Researcher: This site on the gammaproteobacterial nucleoside diphosphate kinase regulator mixes hydrophobic side chains with serines and charged groups. How can a nanobody cover the greasy parts while satisfying polar groups that would otherwise bond to water?

The target is: MTALPPITVSTLDRERLYALLEKHPGDQEVVDHLYDELDRARFLEPEAMPDDVVRLNSRARFLHEDSGKTYELVLSMPAEASAGDDRLSILSPVGAALLGLSVGATIEWPSKGKTLHLRLTGVAQA

The starting nanobody is: EVQLVESGGGLVQPGRSLTLSCAASGFPIDGLVMGWYRQAPGKQRELVAAIGGGFTKYADSVKGRFTISRDNAKNSIYLQMNSLRPEDTALYYCAAGVGPKDPDYWGQGTQVTVSS

Here is the predicted structure of the unmutated complex.
Amino acid sequence: MTALPPITVSTLDRERLYALLEKHPGDQEVVDHLYDELDRARFLEPEAMPDDVVRLNSRARFLHEDSGKTYELVLSMPAEASAGDDRLSILSPVGAALLGLSVGATIEWPSKGKTLHLRLTGVAQA
Amino acid sequence: EVQLVESGGGLVQPGRSLTLSCAASGFPIDGLVMGWYRQAPGKQRELVAAIGGGFTKYADSVKGRFTISRDNAKNSIYLQMNSLRPEDTALYYCAAGVGPKDPDYWGQGTQVTVSS
Repeated sequence: MTALPPITVSTLDRERLYALLEKHPGDQEVVDHLYDELDRARFLEPEAMPDDVVRLNSRARFLHEDSGKTYELVLSMPAEASAGDDRLSILSPVGAALLGLSVGATIEWPSKGKTLHLRLTGVAQA
Repeated sequence: EVQLVESGGGLVQPGRSLTLSCAASGFPIDGLVMGWYRQAPGKQRELVAAIGGGFTKYADSVKGRFTISRDNAKNSIYLQMNSLRPEDTALYYCAAGVGPKDPDYWGQGTQVTVSS
């Protein structure tokens, strides 16, 4: 119950995410979180990535425990998130927290005034 | 307790402008996608604009006329409405959720009436 293990990220997503973070500052708290996660992440080629791990374009099912609501959303780059109602931007706090998680994982994402609580219940790859 | 409180509505003539404000309390909005929705009499509620996660999104009917913005320090969002038309008449709601679809939290609404 100390530090979480490093997330696993594909080398393709690594390249796309670093390019995004350099160009698109967004919410600084989310940007800083993603930099921290990428700095300690394990990287695998796309072909070697586990099927139950959330990556860009994964369809993730999760529980937002603060509201009790369940979601099924596609983790997306910001431009793609604006194009569809079922997409969740990687630059959202929830999106950033889901990157690299395996089914069954729970996370806490610190936010001003309250901590977001997420539980990943399912993942489907494109 | 989460509360979203809208303000800034009123009666205006066509072509004029209004700014709507939504103050959130009891929950940090920086973790959520925030948006403005509207409902005219006899019509379904529709998304007007959303902001969060590095994007903004507008309904086609308001693009170029309305601008959504967010001030995290004030835990608030705003909707600048320019070039108002009679068809913009509606009850405008502030809303917040994990994504832009099916928001978790809603305000009570502020009325905007555009009439000559």

Modeller: Every structure and binding outcome here is computed, with nothing measured. Numbering is sequential along each chain and follows no antibody scheme. Each mutant is built on the running best and compared with it.

Researcher: What does p.Gly53Ala do in the binder's CDR2?

Modeller: It is predicted to weaken binding. The glycine's backbone hydrogen-bonds to target Ser89, while the alanine mutant cannot be placed reliably. Even a methyl group may crowd this close approach.

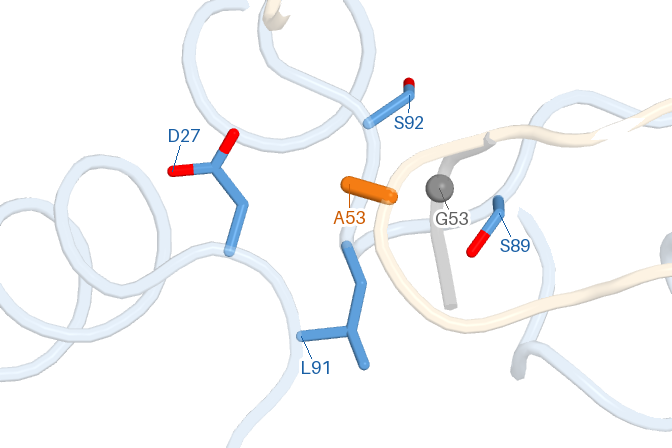
Binder p.Gly53Ala is overlaid on the earlier pose near target Ser89 and Leu91, with the old residue gray, the new orange and the target blue. Each close-up shows one of several predicted models, with close polar atoms joined by dashes; a bond that most other predictions lack is treated as absent in the text.

Researcher: And p.Phe55Gln, in the same loop?

Modeller: That is expected to hurt. Phenylalanine rests against target Ala81, Ser82 and Ser89, and glutamine leaves the pose uncertain. A flat ring probably covers these small residues better than a flexible amide.

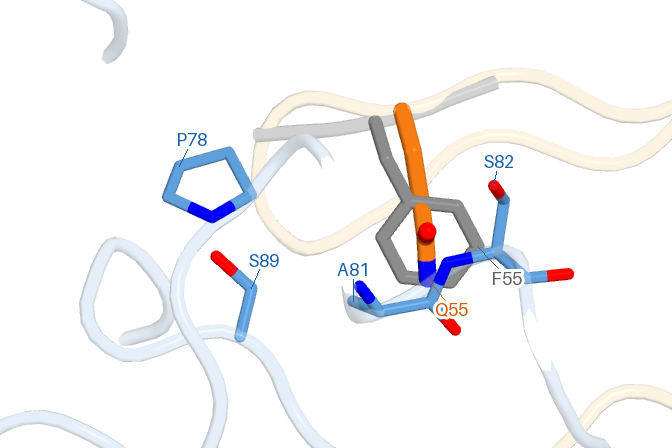
Binder p.Phe55Gln appears with target Pro78, Ala81, Ser82 and Ser89.

Researcher: What about p.Gly31Phe in CDR1?

Modeller: It is predicted to strengthen binding and becomes the running best. Glycine only grazes the target, whereas phenylalanine packs against target Leu116. That hydrophobic contact seemingly outweighs losses elsewhere: binder Val98 leaves target Phe62 and His64, and binder Asp104 loses its hydrogen bond to target Ser67.

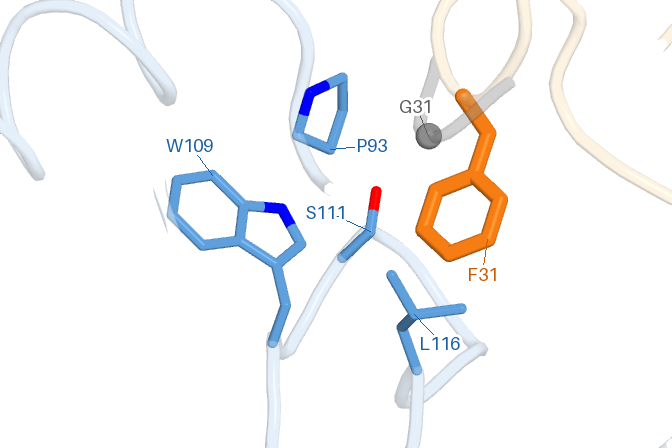
Binder p.Gly31Phe is shown with target Pro93, Trp109, Ser111 and Leu116.

Researcher: How does p.Pro103Tyr fare in CDR3?

Modeller: Weaker binding is predicted. Proline has no stable target contact, yet the mutant lacks a dependable pose. Contacts don't explain this, though proline's rigidity may shape the loop.

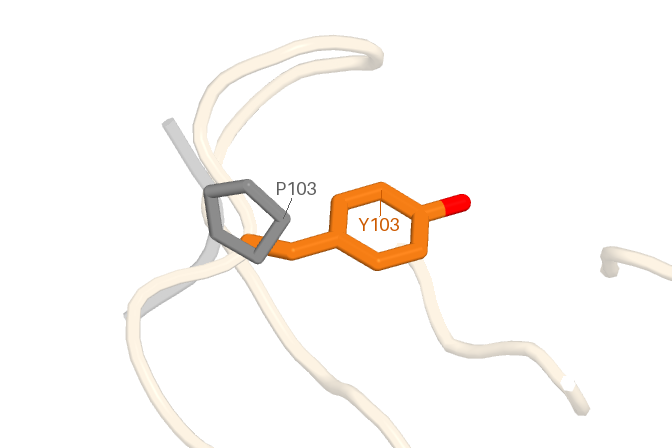
Binder p.Pro103Tyr has no target residue near enough to draw.

Researcher: What happens with p.Gly53Met?

Modeller: It is expected to hurt greatly. The arrangement with a backbone bond to target Ser89 gives way to an uncertain one, perhaps because the long side chain finds no room.

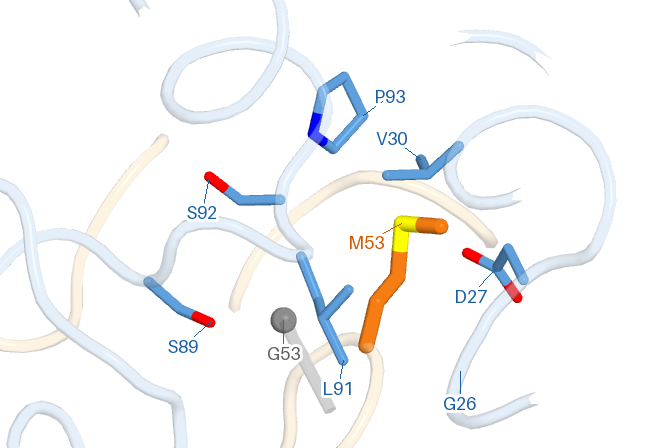
Binder p.Gly53Met is overlaid on the earlier pose near target Asp27, Ser89 and Leu91.

Researcher: And p.Gly53Asp?

Modeller: This is predicted to weaken binding sharply. No trustworthy pose remains to support the bond to target Ser89. Aspartate adds both bulk and a charge that is costly to bury.

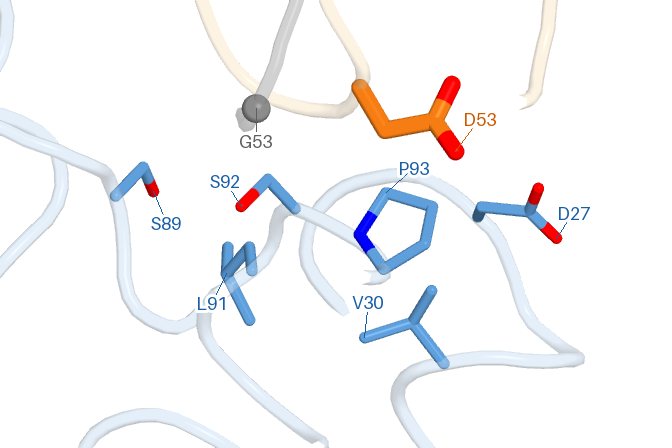
Binder p.Gly53Asp appears with target Asp27, Ser89 and Ser92.

Researcher: What of p.Gly53Thr?

Modeller: Much weaker binding is expected. Threonine offers a hydroxyl, but no reliable contact replaces glycine's bond to target Ser89. Its branched side chain may crowd the site or restrict the backbone.

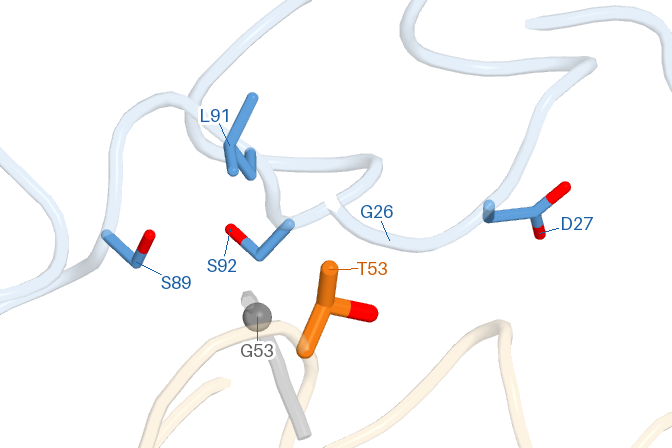
Binder p.Gly53Thr is drawn with target Asp27, Ser89 and Leu91.

Researcher: What does p.Leu32Tyr do in CDR1?

Modeller: It is predicted to strengthen binding substantially and is carried forward. Leucine has no consistent partner, while tyrosine reaches target Leu116. Binder Pro28 also gains packing against target Ser111 and Lys114, and binder Phe31 against target Trp109, suggesting that the ring helps seat the whole loop.

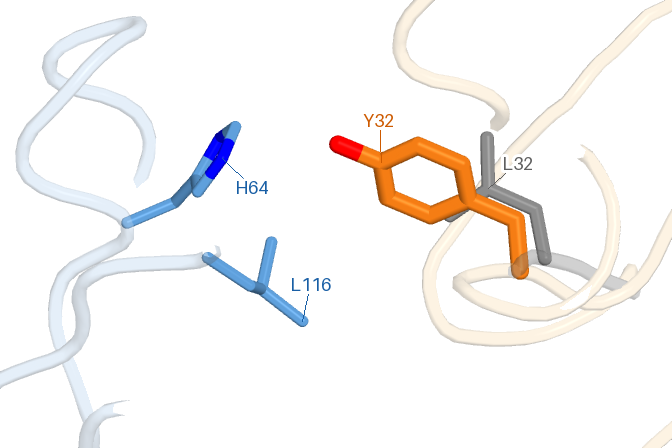
Binder p.Leu32Tyr appears with target His64 and Leu116.

Researcher: And p.Pro28Tyr, in that loop?

Modeller: It is expected to hurt badly. Proline lies against target Ser111, Lys112 and Lys114, but tyrosine keeps only Lys114. A new salt bridge from binder Asp30 to target Lys112 apparently cannot make up for proline's compact fit.

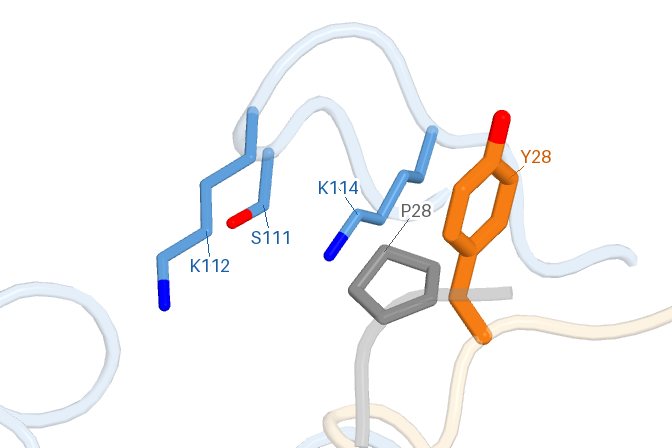
Binder p.Pro28Tyr is shown with target Ser111, Lys112 and Lys114.

Researcher: How about p.Asp104Arg in CDR3?

Modeller: The prediction is far weaker binding. Aspartate forms a salt bridge with target Lys69 and a hydrogen bond with target Tyr71, while the arginine mutant has no convincing placement. Reversing the charge plausibly turns attraction into repulsion.

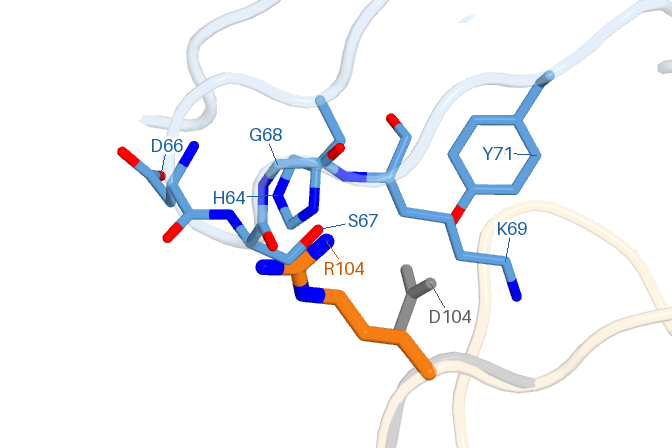
Binder p.Asp104Arg is overlaid on the earlier pose near target Lys69 and Tyr71.

Researcher: What follows from p.Phe31Ser?

Modeller: It is predicted to weaken binding. In the running best, the ring contacts target Trp109, Ser111, Lys114, Thr115 and Leu116. Serine, probably too small to fill that space, merely brushes target Pro93, Trp109 and Pro110. Binder Pro28 also loses target Lys114, although binder Val98 gains target Leu88.

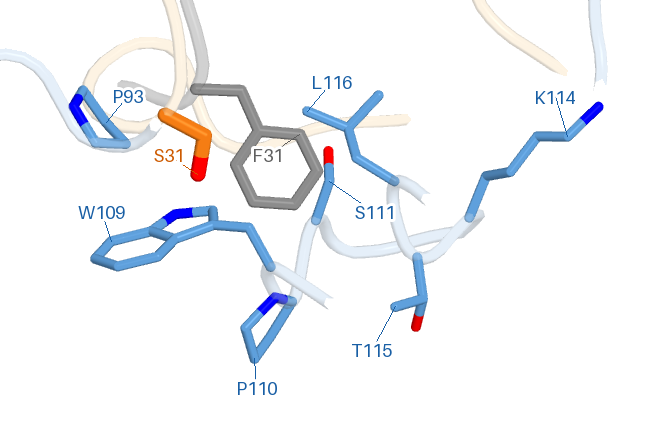
Binder p.Phe31Ser appears with target Trp109, Lys114 and Leu116.

Researcher: And p.Asp102Trp in CDR3?

Modeller: That is expected to hurt. Aspartate holds target Lys69 through a salt bridge, packing and a backbone hydrogen bond. Tryptophan instead lies against target Tyr71, Leu73, Asp85 and Asp86, seemingly a poor exchange for the charge pair. Elsewhere, binder Pro28 loses target Ser111, while binder Asp30 pairs with target Lys112.

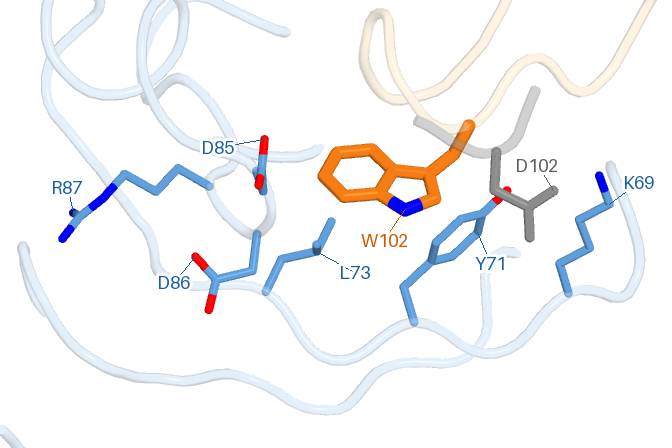
Binder p.Asp102Trp is drawn with target Lys69, Tyr71, Leu73 and Asp85.

Researcher: What about p.Pro100Trp, also in CDR3?

Modeller: It is expected to help and joins the running best. Proline makes no lasting contact, whereas tryptophan hydrogen-bonds to the backbone of target Ala81 and Ser82 and rests on target Gly84. An indole offers a flat face and an NH donor, which likely suits this accessible backbone.

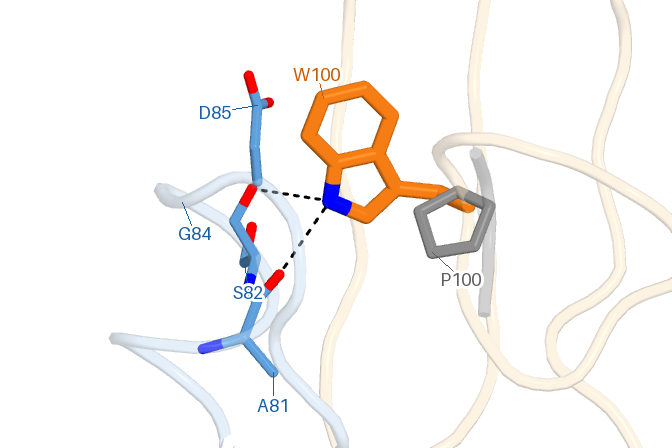
Binder p.Pro100Trp appears with target Ala81, Ser82 and Gly84.

Researcher: How does p.Gly53Ser fare?

Modeller: It is predicted to weaken binding severely. Serine trades the bond to target Ser89 for bonds to the backbone of target Asp27 and Leu91. Binder Tyr32 and Thr56 gain hydrogen bonds, but binder Phe55 leaves target Ser89, and binder Trp100 loses its bonds to target Ala81 and Ser82. The new contacts seem to come at the price of a shifted interface.

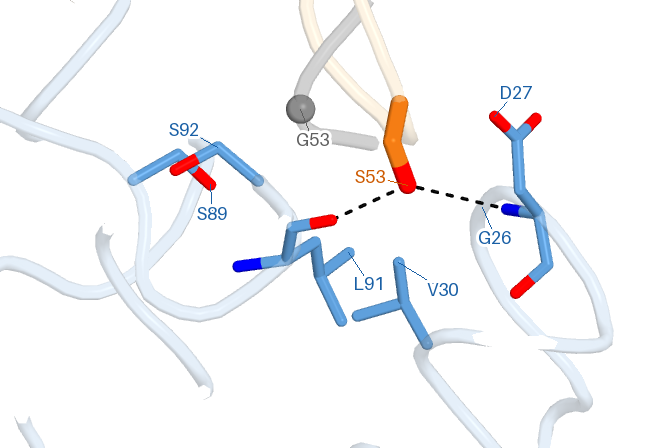
Binder p.Gly53Ser is shown with target Asp27, Ser89 and Leu91.

Researcher: And p.Gly53Ala on the present running best?

Modeller: Here it is expected to hurt greatly. Glycine still bonds to target Ser89, and alanine again leaves the placement unresolved. The intervening substitutions apparently make no room for a methyl group.

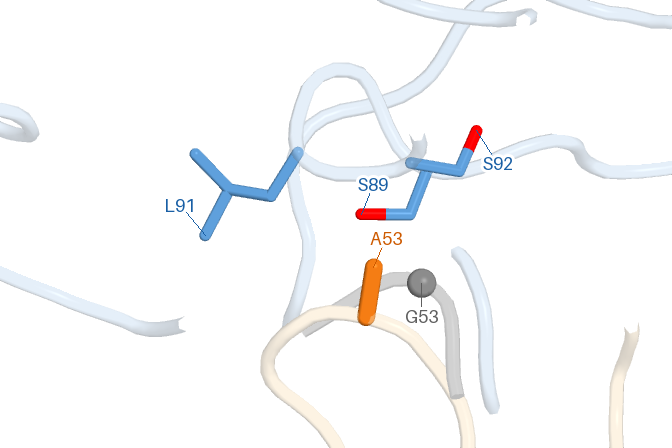
Binder p.Gly53Ala appears with target Ser89, Leu91 and Ser92.

Researcher: What does p.Phe31Glu do?

Modeller: Binding is predicted to weaken. The ring's broad packing shrinks to glancing contacts with target Pro93, Lys114 and Leu116, and binder Tyr32 loses target Leu116. Like serine, glutamate seems a poor substitute for a hydrophobic face.

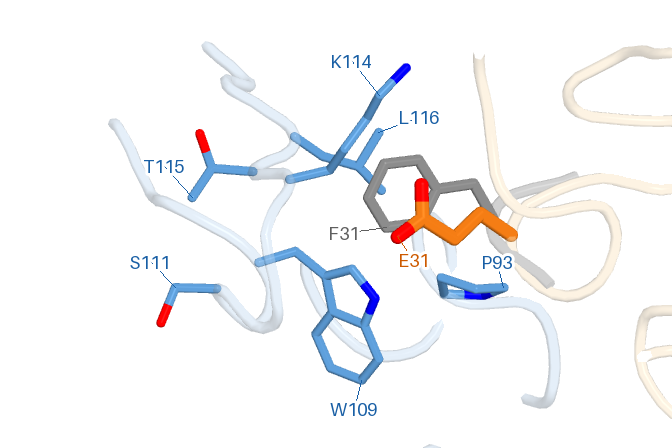
Binder p.Phe31Glu is drawn with target Pro93, Trp109, Lys114 and Leu116.

Researcher: And p.Gly99Asn in CDR3?

Modeller: It is predicted to strengthen binding and is kept. Glycine has no regular partner, while asparagine hydrogen-bonds to the backbone of target Asp85. Its short amide probably adds an anchor beside binder Trp100.

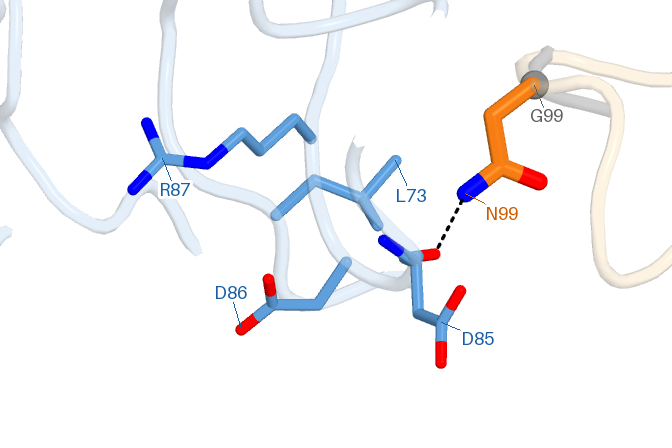
Binder p.Gly99Asn appears with target Leu73, Asp85, Asp86 and Arg87.

Researcher: Which design is best overall?

Modeller: The one carrying p.Gly31Phe+p.Leu32Tyr+p.Gly99Asn+p.Pro100Trp, which has a confidently modelled interface and is predicted to bind far better than the start.

Its sequence is: EVQLVESGGGLVQPGRSLTLSCAASGFPIDFYVMGWYRQAPGKQRELVAAIGGGFTKYADSVKGRFTISRDNAKNSIYLQMNSLRPEDTALYYCAAGVNWKDPDYWGQGTQVTVSS

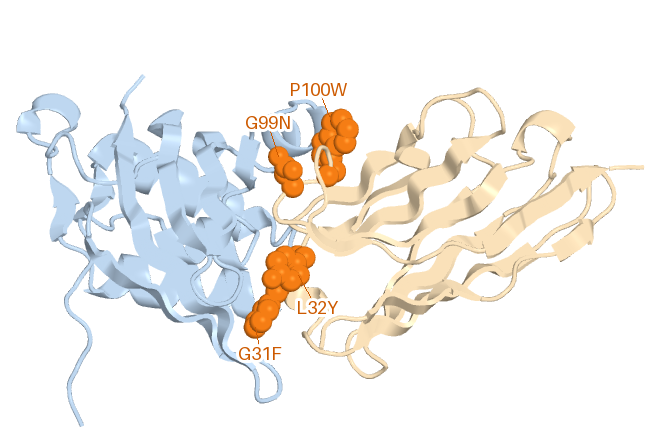
The final complex shows the target in pale blue, the binder in pale orange and side chains that differ from the start as orange spheres.

Researcher: What does this target want from a binder?

Modeller: In CDR1, the predictions favor compact Pro28 against target Ser111, Lys112 and Lys114, and aromatic Phe31 against target Trp109 and Leu116. They also favor binder Tyr32, though its direct packing is not evident in the final model. In CDR2, they favor Gly53 and the ring of Phe55, both meeting target Ser89.

In CDR3, they favor hydrogen-bond donors, Asn99 and Trp100, facing target backbone from Ala81 to Asp85, and acidic Asp104 beside target Lys69 and Tyr71. Binder Val98 adds hydrophobic packing on target Tyr71 and Val94, though no mutant tests it.

On the binder, the predictions argue against adding a side chain at 53, making 31 or 55 polar, replacing Pro28 or Pro103 with tyrosine, or giving up the acids at 102 and 104.